# Mutating a minibinder against a Novosphingobium cupin

How does a small helical protein hold a surface that mixes oily side chains, glycine-rich loops and charges of both signs? Burying the nonpolar patches sheds water favorably, but any polar group covered along the way needs a new partner. The surface here belongs to a mannose-6-phosphate isomerase-like protein of the cupin superfamily, from Novosphingobium. All structures and outcomes below are computed predictions, and none comes from an assay.

Target sequence: MRLPLIALTLIALPVSAMAQQPPATNAAITVPAADVQAKIAAAQAAVASGKPLPPMELLALAPYRANIEYRTSVGGASTHREENEFFYAIEGSGHLVTGGKLVAEKDGGRNVMGSAIEGGSGRDLAKGDWVMVPAGVAHWFDRIDGRLVLMSIKMPK

Starting binder, 64 residues: MDDLKRPASEMSDEELESNFYEFIRFQMEEYEIAYKKFSNEEIAEALDGRDLEEIFEDFLDYLK

Each mutant is built on the incumbent, the best design so far, and compared with it. Mutations are always in the binder.

## 1. Q27R and F38R

The binder's Gln27 hydrogen-bonds to target Asn111 and the Gly108 backbone, while its Phe38 rests against target Lys51 and Pro52. The mutant ranks worse and is dropped. It has no reliable pose, so its contacts are unknown. Trading a ring beside proline for a charge could be costly, but the two mutations cannot be separated here.

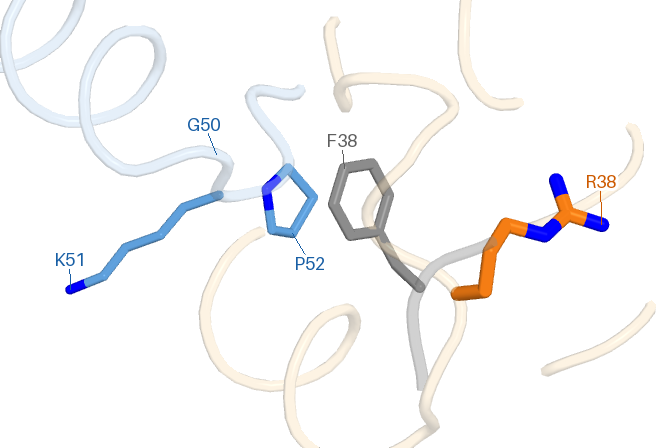
F38R laid onto the earlier pose near target Gly50, Lys51 and Pro52, with the old side chain gray, the new one orange and target residues blue. The close-ups each come from a single predicted structure, whose polar contacts are dashed; a bond that most other predictions lack is treated as absent in the text.

## 2. D58E

Asp58, in the binder's fourth helix, lies against target Arg110 and forms a salt bridge with it. Predicted binding is improved, and D58E enters the incumbent. Glu58 still touches Arg110 but exchanges the bridge for a hydrogen bond to target Asn111. The extra methylene probably supplies the reach, although the pose also shifts and contacts change elsewhere.

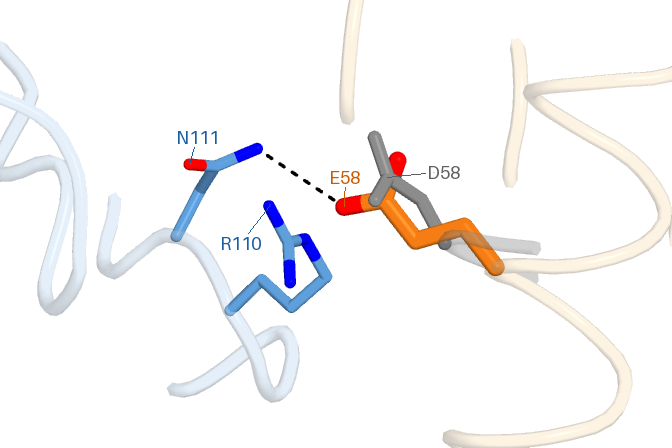
D58E beside target Arg110 and Asn111.

## 3. L16Y

Leu16, in the binder's first helix, has no consistent contact with the target. The substitution is computed to be unfavorable and is discarded. Tyr16 touches target Arg2 and Pro4 and hydrogen-bonds to the Arg2 backbone, but in a different pose. These new contacts may come at the expense of a better overall fit.

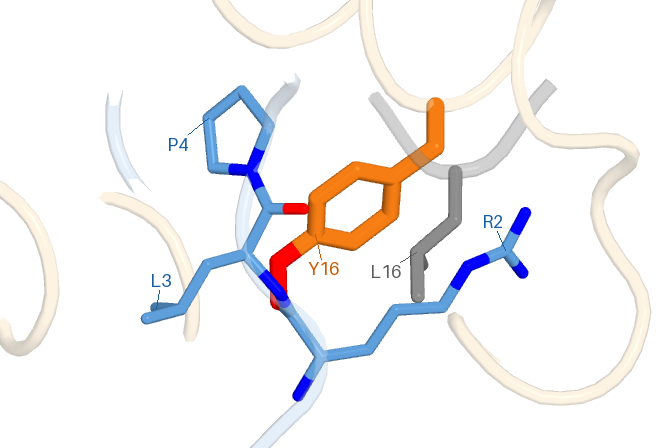
L16Y with target Arg2, Leu3 and Pro4.

## 4. F23I and E30Q

The binder's Phe23 grazes target Gly108. Its Glu30 hydrogen-bonds to target Ser78 and, through a backbone interaction, Arg71, while sitting near the like-charged Glu85. This mutant ranks far worse, with no dependable placement, and the incumbent stays. Glu30's charge may matter in this partly basic region, or Phe23 may support the binder's fold; neither is tested alone.

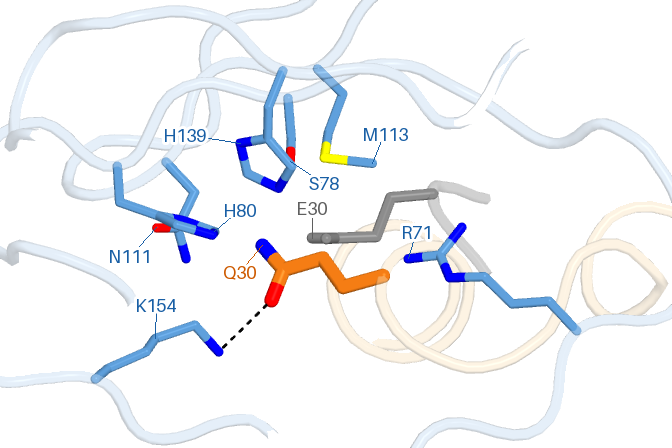
E30Q among target Arg71, Ser78, His80, His139 and Lys154.

## 5. E14P

Glu14, early in the binder's first helix, makes no lasting target contact. Predicted binding is essentially unchanged, and the mutation is not kept. Pro14 also stays off the target, while binder Tyr35 loses touch with target Leu53 and Pro54. Proline is often tolerated in a helix's first turn, which may explain the indifference.

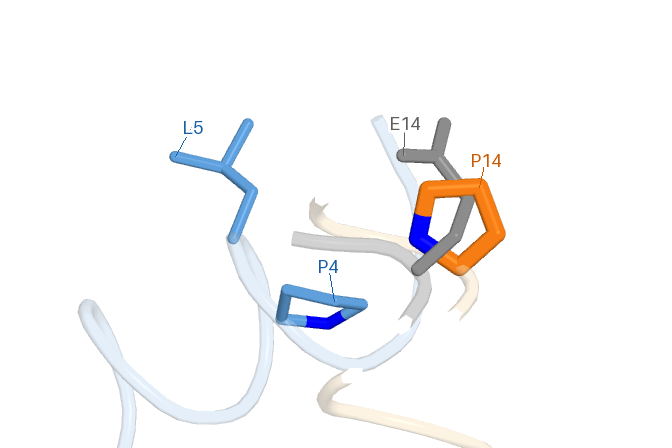
E14P with target Pro4 and Leu5.

## 6. E53L

Glu53, in the binder's fourth helix, has no regular partner on the target. The mutant ranks about level with the incumbent, which is retained. Leu53 finds no partner either, and small contact gains and losses appear elsewhere. A hydrophobic side chain presumably offers little unless it has something to bury against.

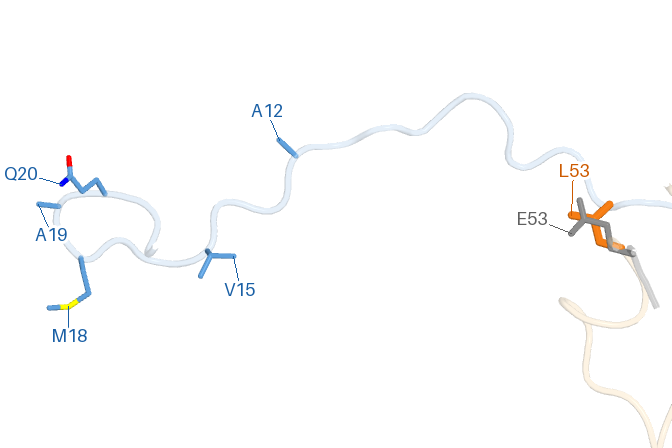
E53L with target Ala12, Val15 and Met18.

## 7. Y62Q

Near the binder's C-terminus, Tyr62 covers target Gly108. By the model, this mutant is less likely to bind, so Tyr62 stays. Gln62 touches target Gly108 and Gly109 and hydrogen-bonds to the Gly108 backbone, but the pose shifts and salt bridges to target Glu57 and Arg65 disappear. A flat ring may suit exposed glycine backbone better than a flexible amide does.

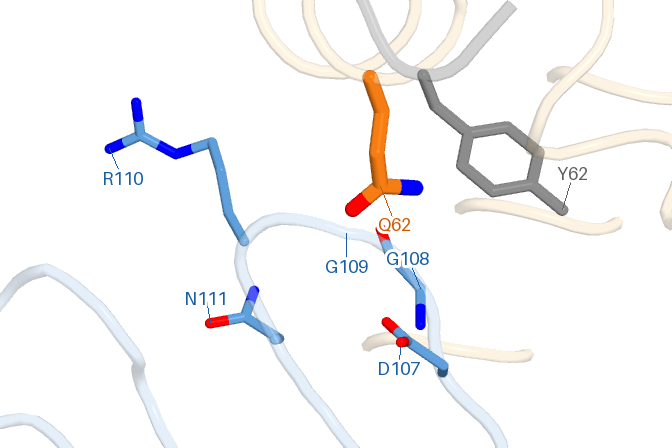
Y62Q at the target loop from Asp107 to Asn111.

## 8. A44V and E53L

Neither Ala44, in the binder's third helix, nor its Glu53 holds a stable target contact. Together the mutations are predicted to destabilize the complex, and both are dropped. Val44 remains off the target, while Leu53 now meets target Leu10 and Leu13. The shifted pose loses binder Tyr31's contact with target Pro55. Since E53L alone is neutral, suspicion falls on valine, a poorer helix former, or on the combination.

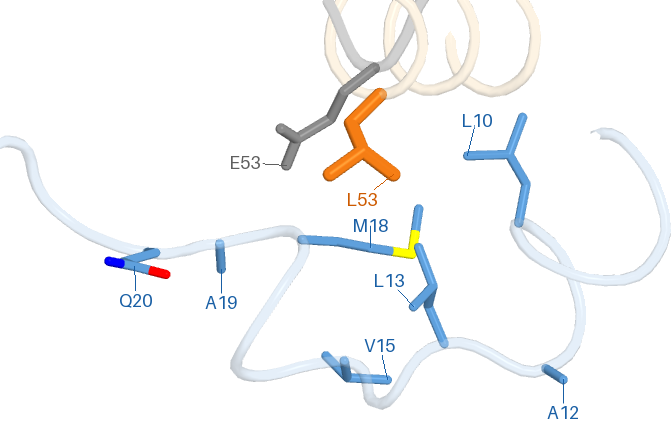
E53L with target Leu10, Leu13 and Met18.

## 9. E45Q and E58S

The binder's Glu45 has no persistent target contact, whereas its Glu58 touches target Arg110 and hydrogen-bonds to Asn111. Predicted binding is sharply reduced, and the pair is rejected. No trustworthy pose emerges. Serine lacks both the charge and the reach of glutamate, a plausible cause, though E45Q may contribute.

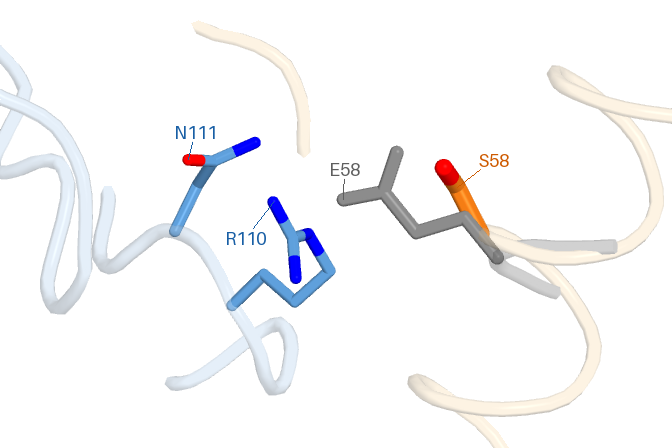
E58S laid onto the earlier pose beside target Arg110 and Asn111.

## 10. Y35F and E54R

The binder's Tyr35 lies along target Pro52, Leu53 and Pro54 and hydrogen-bonds to the Leu53 backbone. Its Glu54 forms a salt bridge with target Arg65. The mutant ranks better and becomes the incumbent.

Phe35 keeps both prolines, and Arg54 lies against Arg65 despite their like charges. In the shifted pose, binder Met28 gains target Pro54 and Pro55, and binder Glu30 gains a backbone hydrogen bond with target Gly76. This resettling may outweigh the lost polar contacts, including Glu58's bond to target Asn111, but neither mutation can take sole credit.

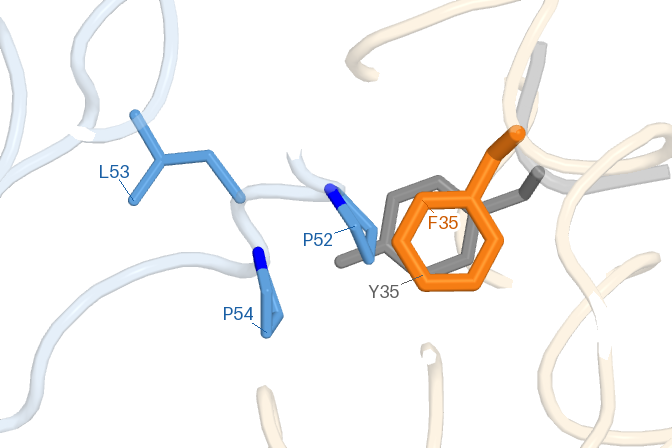
Y35F against target Pro52, Leu53 and Pro54.

## 11. L47M

Leu47, in the loop after the binder's third helix, only brushes target Pro54. The mutation is predicted to stabilize the complex and is carried forward. Met47 settles against Pro54, probably because its longer, unbranched chain can reach the ring. Binder Arg50 also regains a salt bridge with target Glu57, while some first-helix contacts lapse.

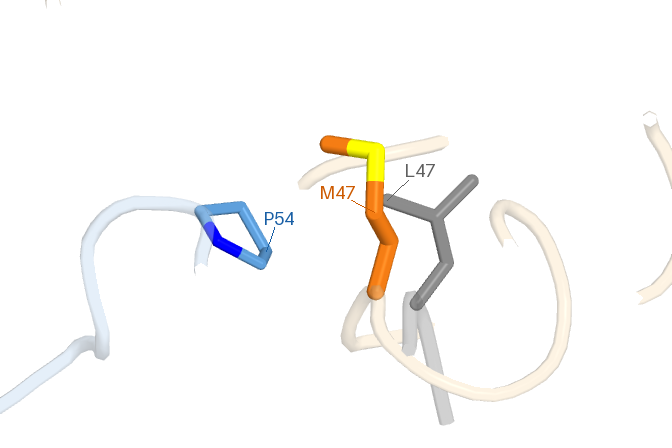
L47M beside target Pro54.

## 12. I33A and E53R

Ile33, in the binder's second helix, rests on target Gly75, and binder Glu53 skims target Met18. The pair is computed to be strongly unfavorable and is set aside. Ala33 makes only glancing contact with target Ser73 and Gly75, as does Arg53 with target Leu10 and Leu13. The pose moves, breaking binder Glu29's backbone bond to target Gly76. Lost bulk at position 33 could be responsible, as could arginine beside leucines.

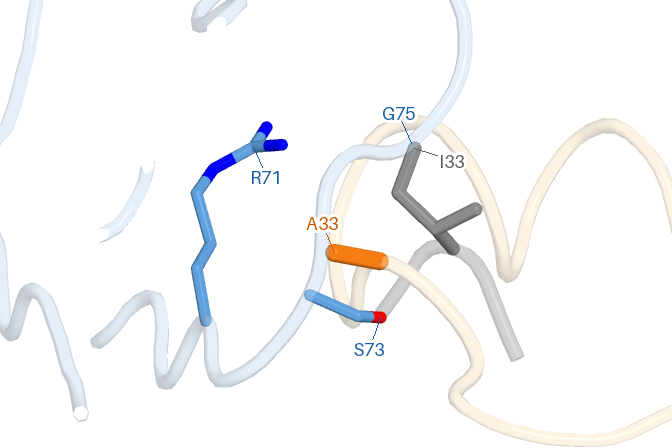
I33A near target Arg71, Ser73 and Gly75, with the old binder laid onto the new pose.

## 13. Q27R

In the incumbent, Gln27 hydrogen-bonds to target Asn111. This mutant is more likely to bind, by the model, and takes over as incumbent. Arg27 lies against target Asn111 and Met113, and binder Glu30 also gains Met113. With no salt bridge formed, the benefit probably comes from the long side chain's packing. The first mutant's setback may therefore reflect F38R, although the surrounding design has since changed.

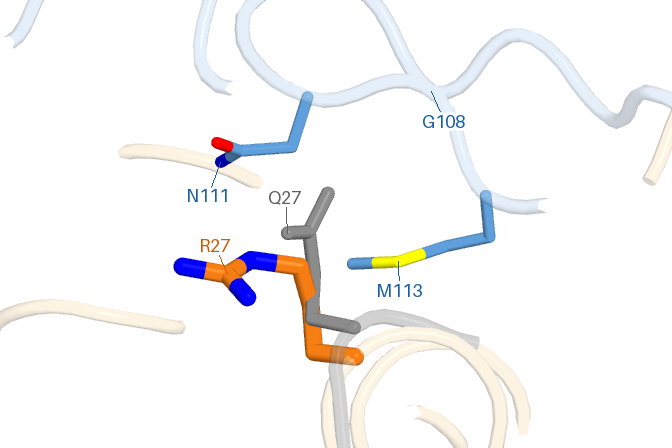
Q27R with target Gly108, Asn111 and Met113.

## 14. F26Q

Phe26, in the binder's first helix, spans target Lys106, Gly108 and Met113. The mutant ranks much worse, and Phe26 is retained. The model cannot place this binder with confidence. Glutamine likely fails to replace a broad nonpolar face that covers methionine, glycine backbone and the lysine side chain at once.

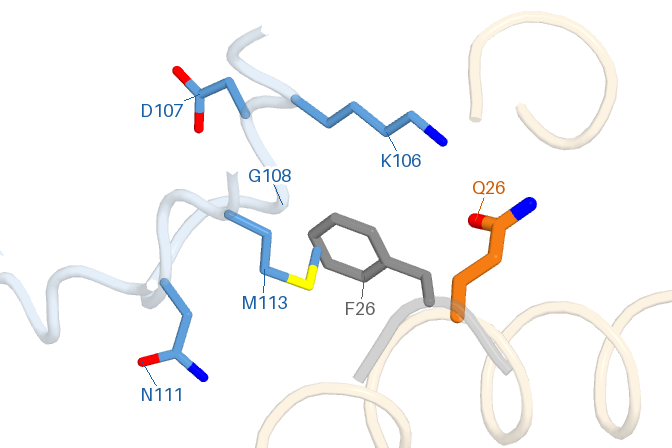
F26Q near target Lys106, Gly108 and Met113.

## 15. E17D

The binder's Glu17 touches target Pro4. Shortening it leaves predicted binding about where it was, so the incumbent stands. Asp17 just grazes target Ile6, and binder Glu29 picks up a salt bridge with target Lys106. The Pro4 contact appears dispensable.

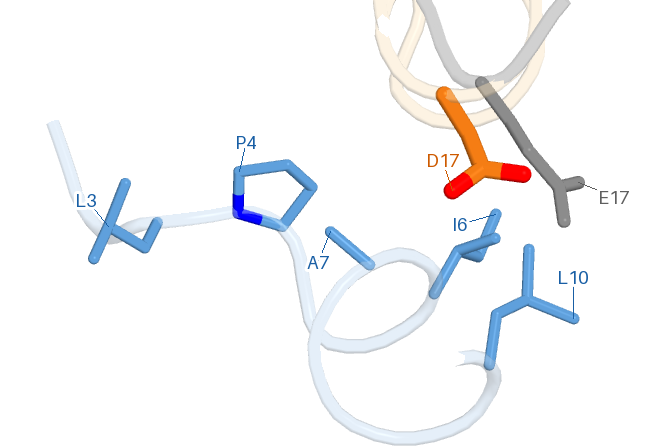
E17D near target Pro4, Ile6 and Ala7.

## 16. I33V

The binder's Ile33 sits against target Gly75. The change is computed to be roughly neutral and is not adopted. Val33 preserves that contact, suggesting that a smaller branched side chain suffices. Alanine, tried only alongside E53R, largely loses it.

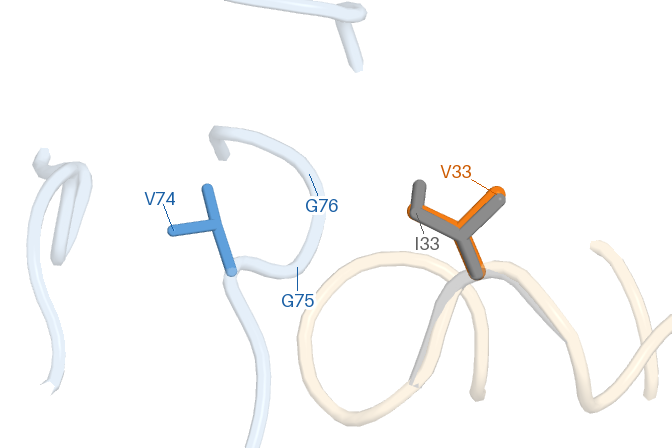
I33V beside target Val74, Gly75 and Gly76.

## 17. E32S

Glu32, in the loop between the binder's first two helices, hydrogen-bonds to the backbone of target Leu53. The ranking hardly moves, and Glu32 stays. Ser32 has no sustained target contact, but binder Phe35 gains target Leu53 and binder Met28 gains target Pro55. Either the hydrogen bond is worth little or this packing compensates.

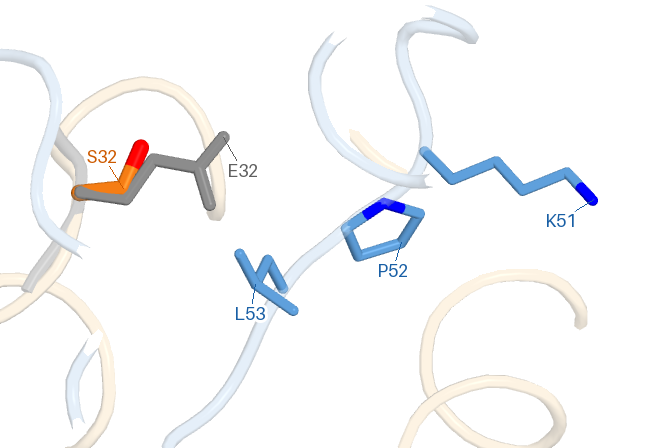
E32S with target Lys51, Pro52 and Leu53.

## 18. R27I

The binder's Arg27 stretches across target Asn111 and Met113. Predicted binding is greatly reduced, and the mutation is rejected. No credible pose is found. Isoleucine is shorter, branched near the backbone and wholly nonpolar, so it probably cannot meet Asn111 as glutamine and arginine do.

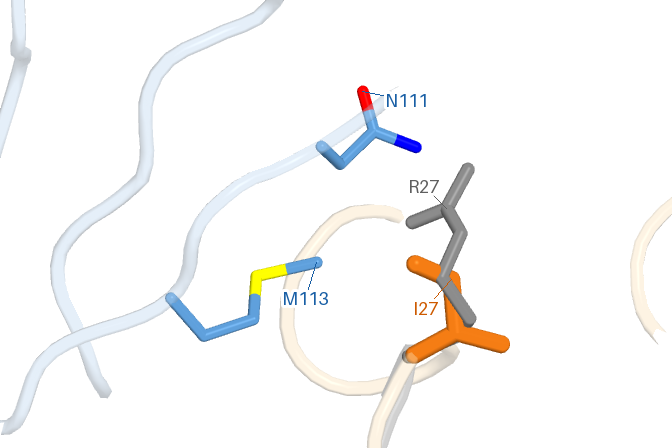
R27I near target Asn111 and Met113.

## The resulting design

The best design is mutant 13, carrying Q27R, Y35F, L47M, E54R and D58E. It ranks far better than the start, and its interface is predicted with confidence.

Final sequence: MDDLKRPASEMSDEELESNFYEFIRFRMEEYEIAFKKFSNEEIAEAMDGRDLERIFEEFLDYLK

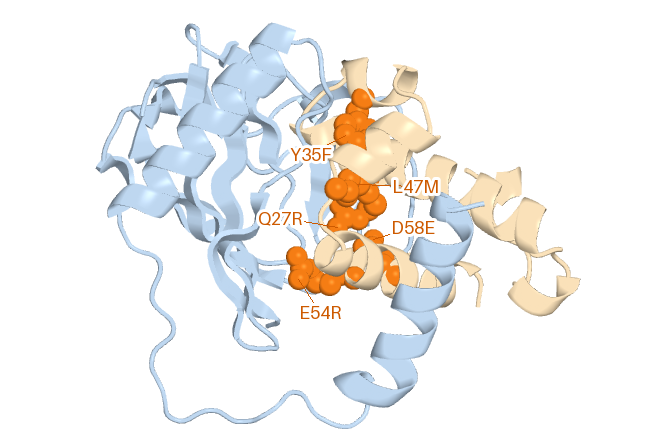
The whole final complex, with the target pale blue, the binder pale orange and side chains that differ from the start as orange spheres.

## What this target wants

Around target Lys106 to Met113, the predictions favor aromatic rings at binder positions 26 and 62, a long, polar-tipped arginine at 27, and glutamate at 58 to reach Arg110 and Asn111. Single mutations support each choice.

Over the target's Pro52 to Pro55 stretch, they favor nonpolar cover from binder Met28, Tyr31, Phe35, Phe38 and Met47, though only Met47 is tested alone. Binder Glu29 and Glu30 hydrogen-bond to target Gly76, Arg71 and Ser78, and isoleucine or valine at 33 covers target Gly75. Binder Arg50 and Arg54 both pair with target Glu57 in the final model, with their separate contributions unknown.

The predictions argue against glutamine in place of the rings at 26 and 62, isoleucine at 27 and tyrosine at 16. Paired mutations also suggest caution about shrinking 33 to alanine or 58 to serine, neutralizing 30, or charging 38. The single substitutions tried at 14, 17, 32 and 53 make little difference. An added hydrogen bond is no guarantee of better predicted binding, especially when the binder moves to make it.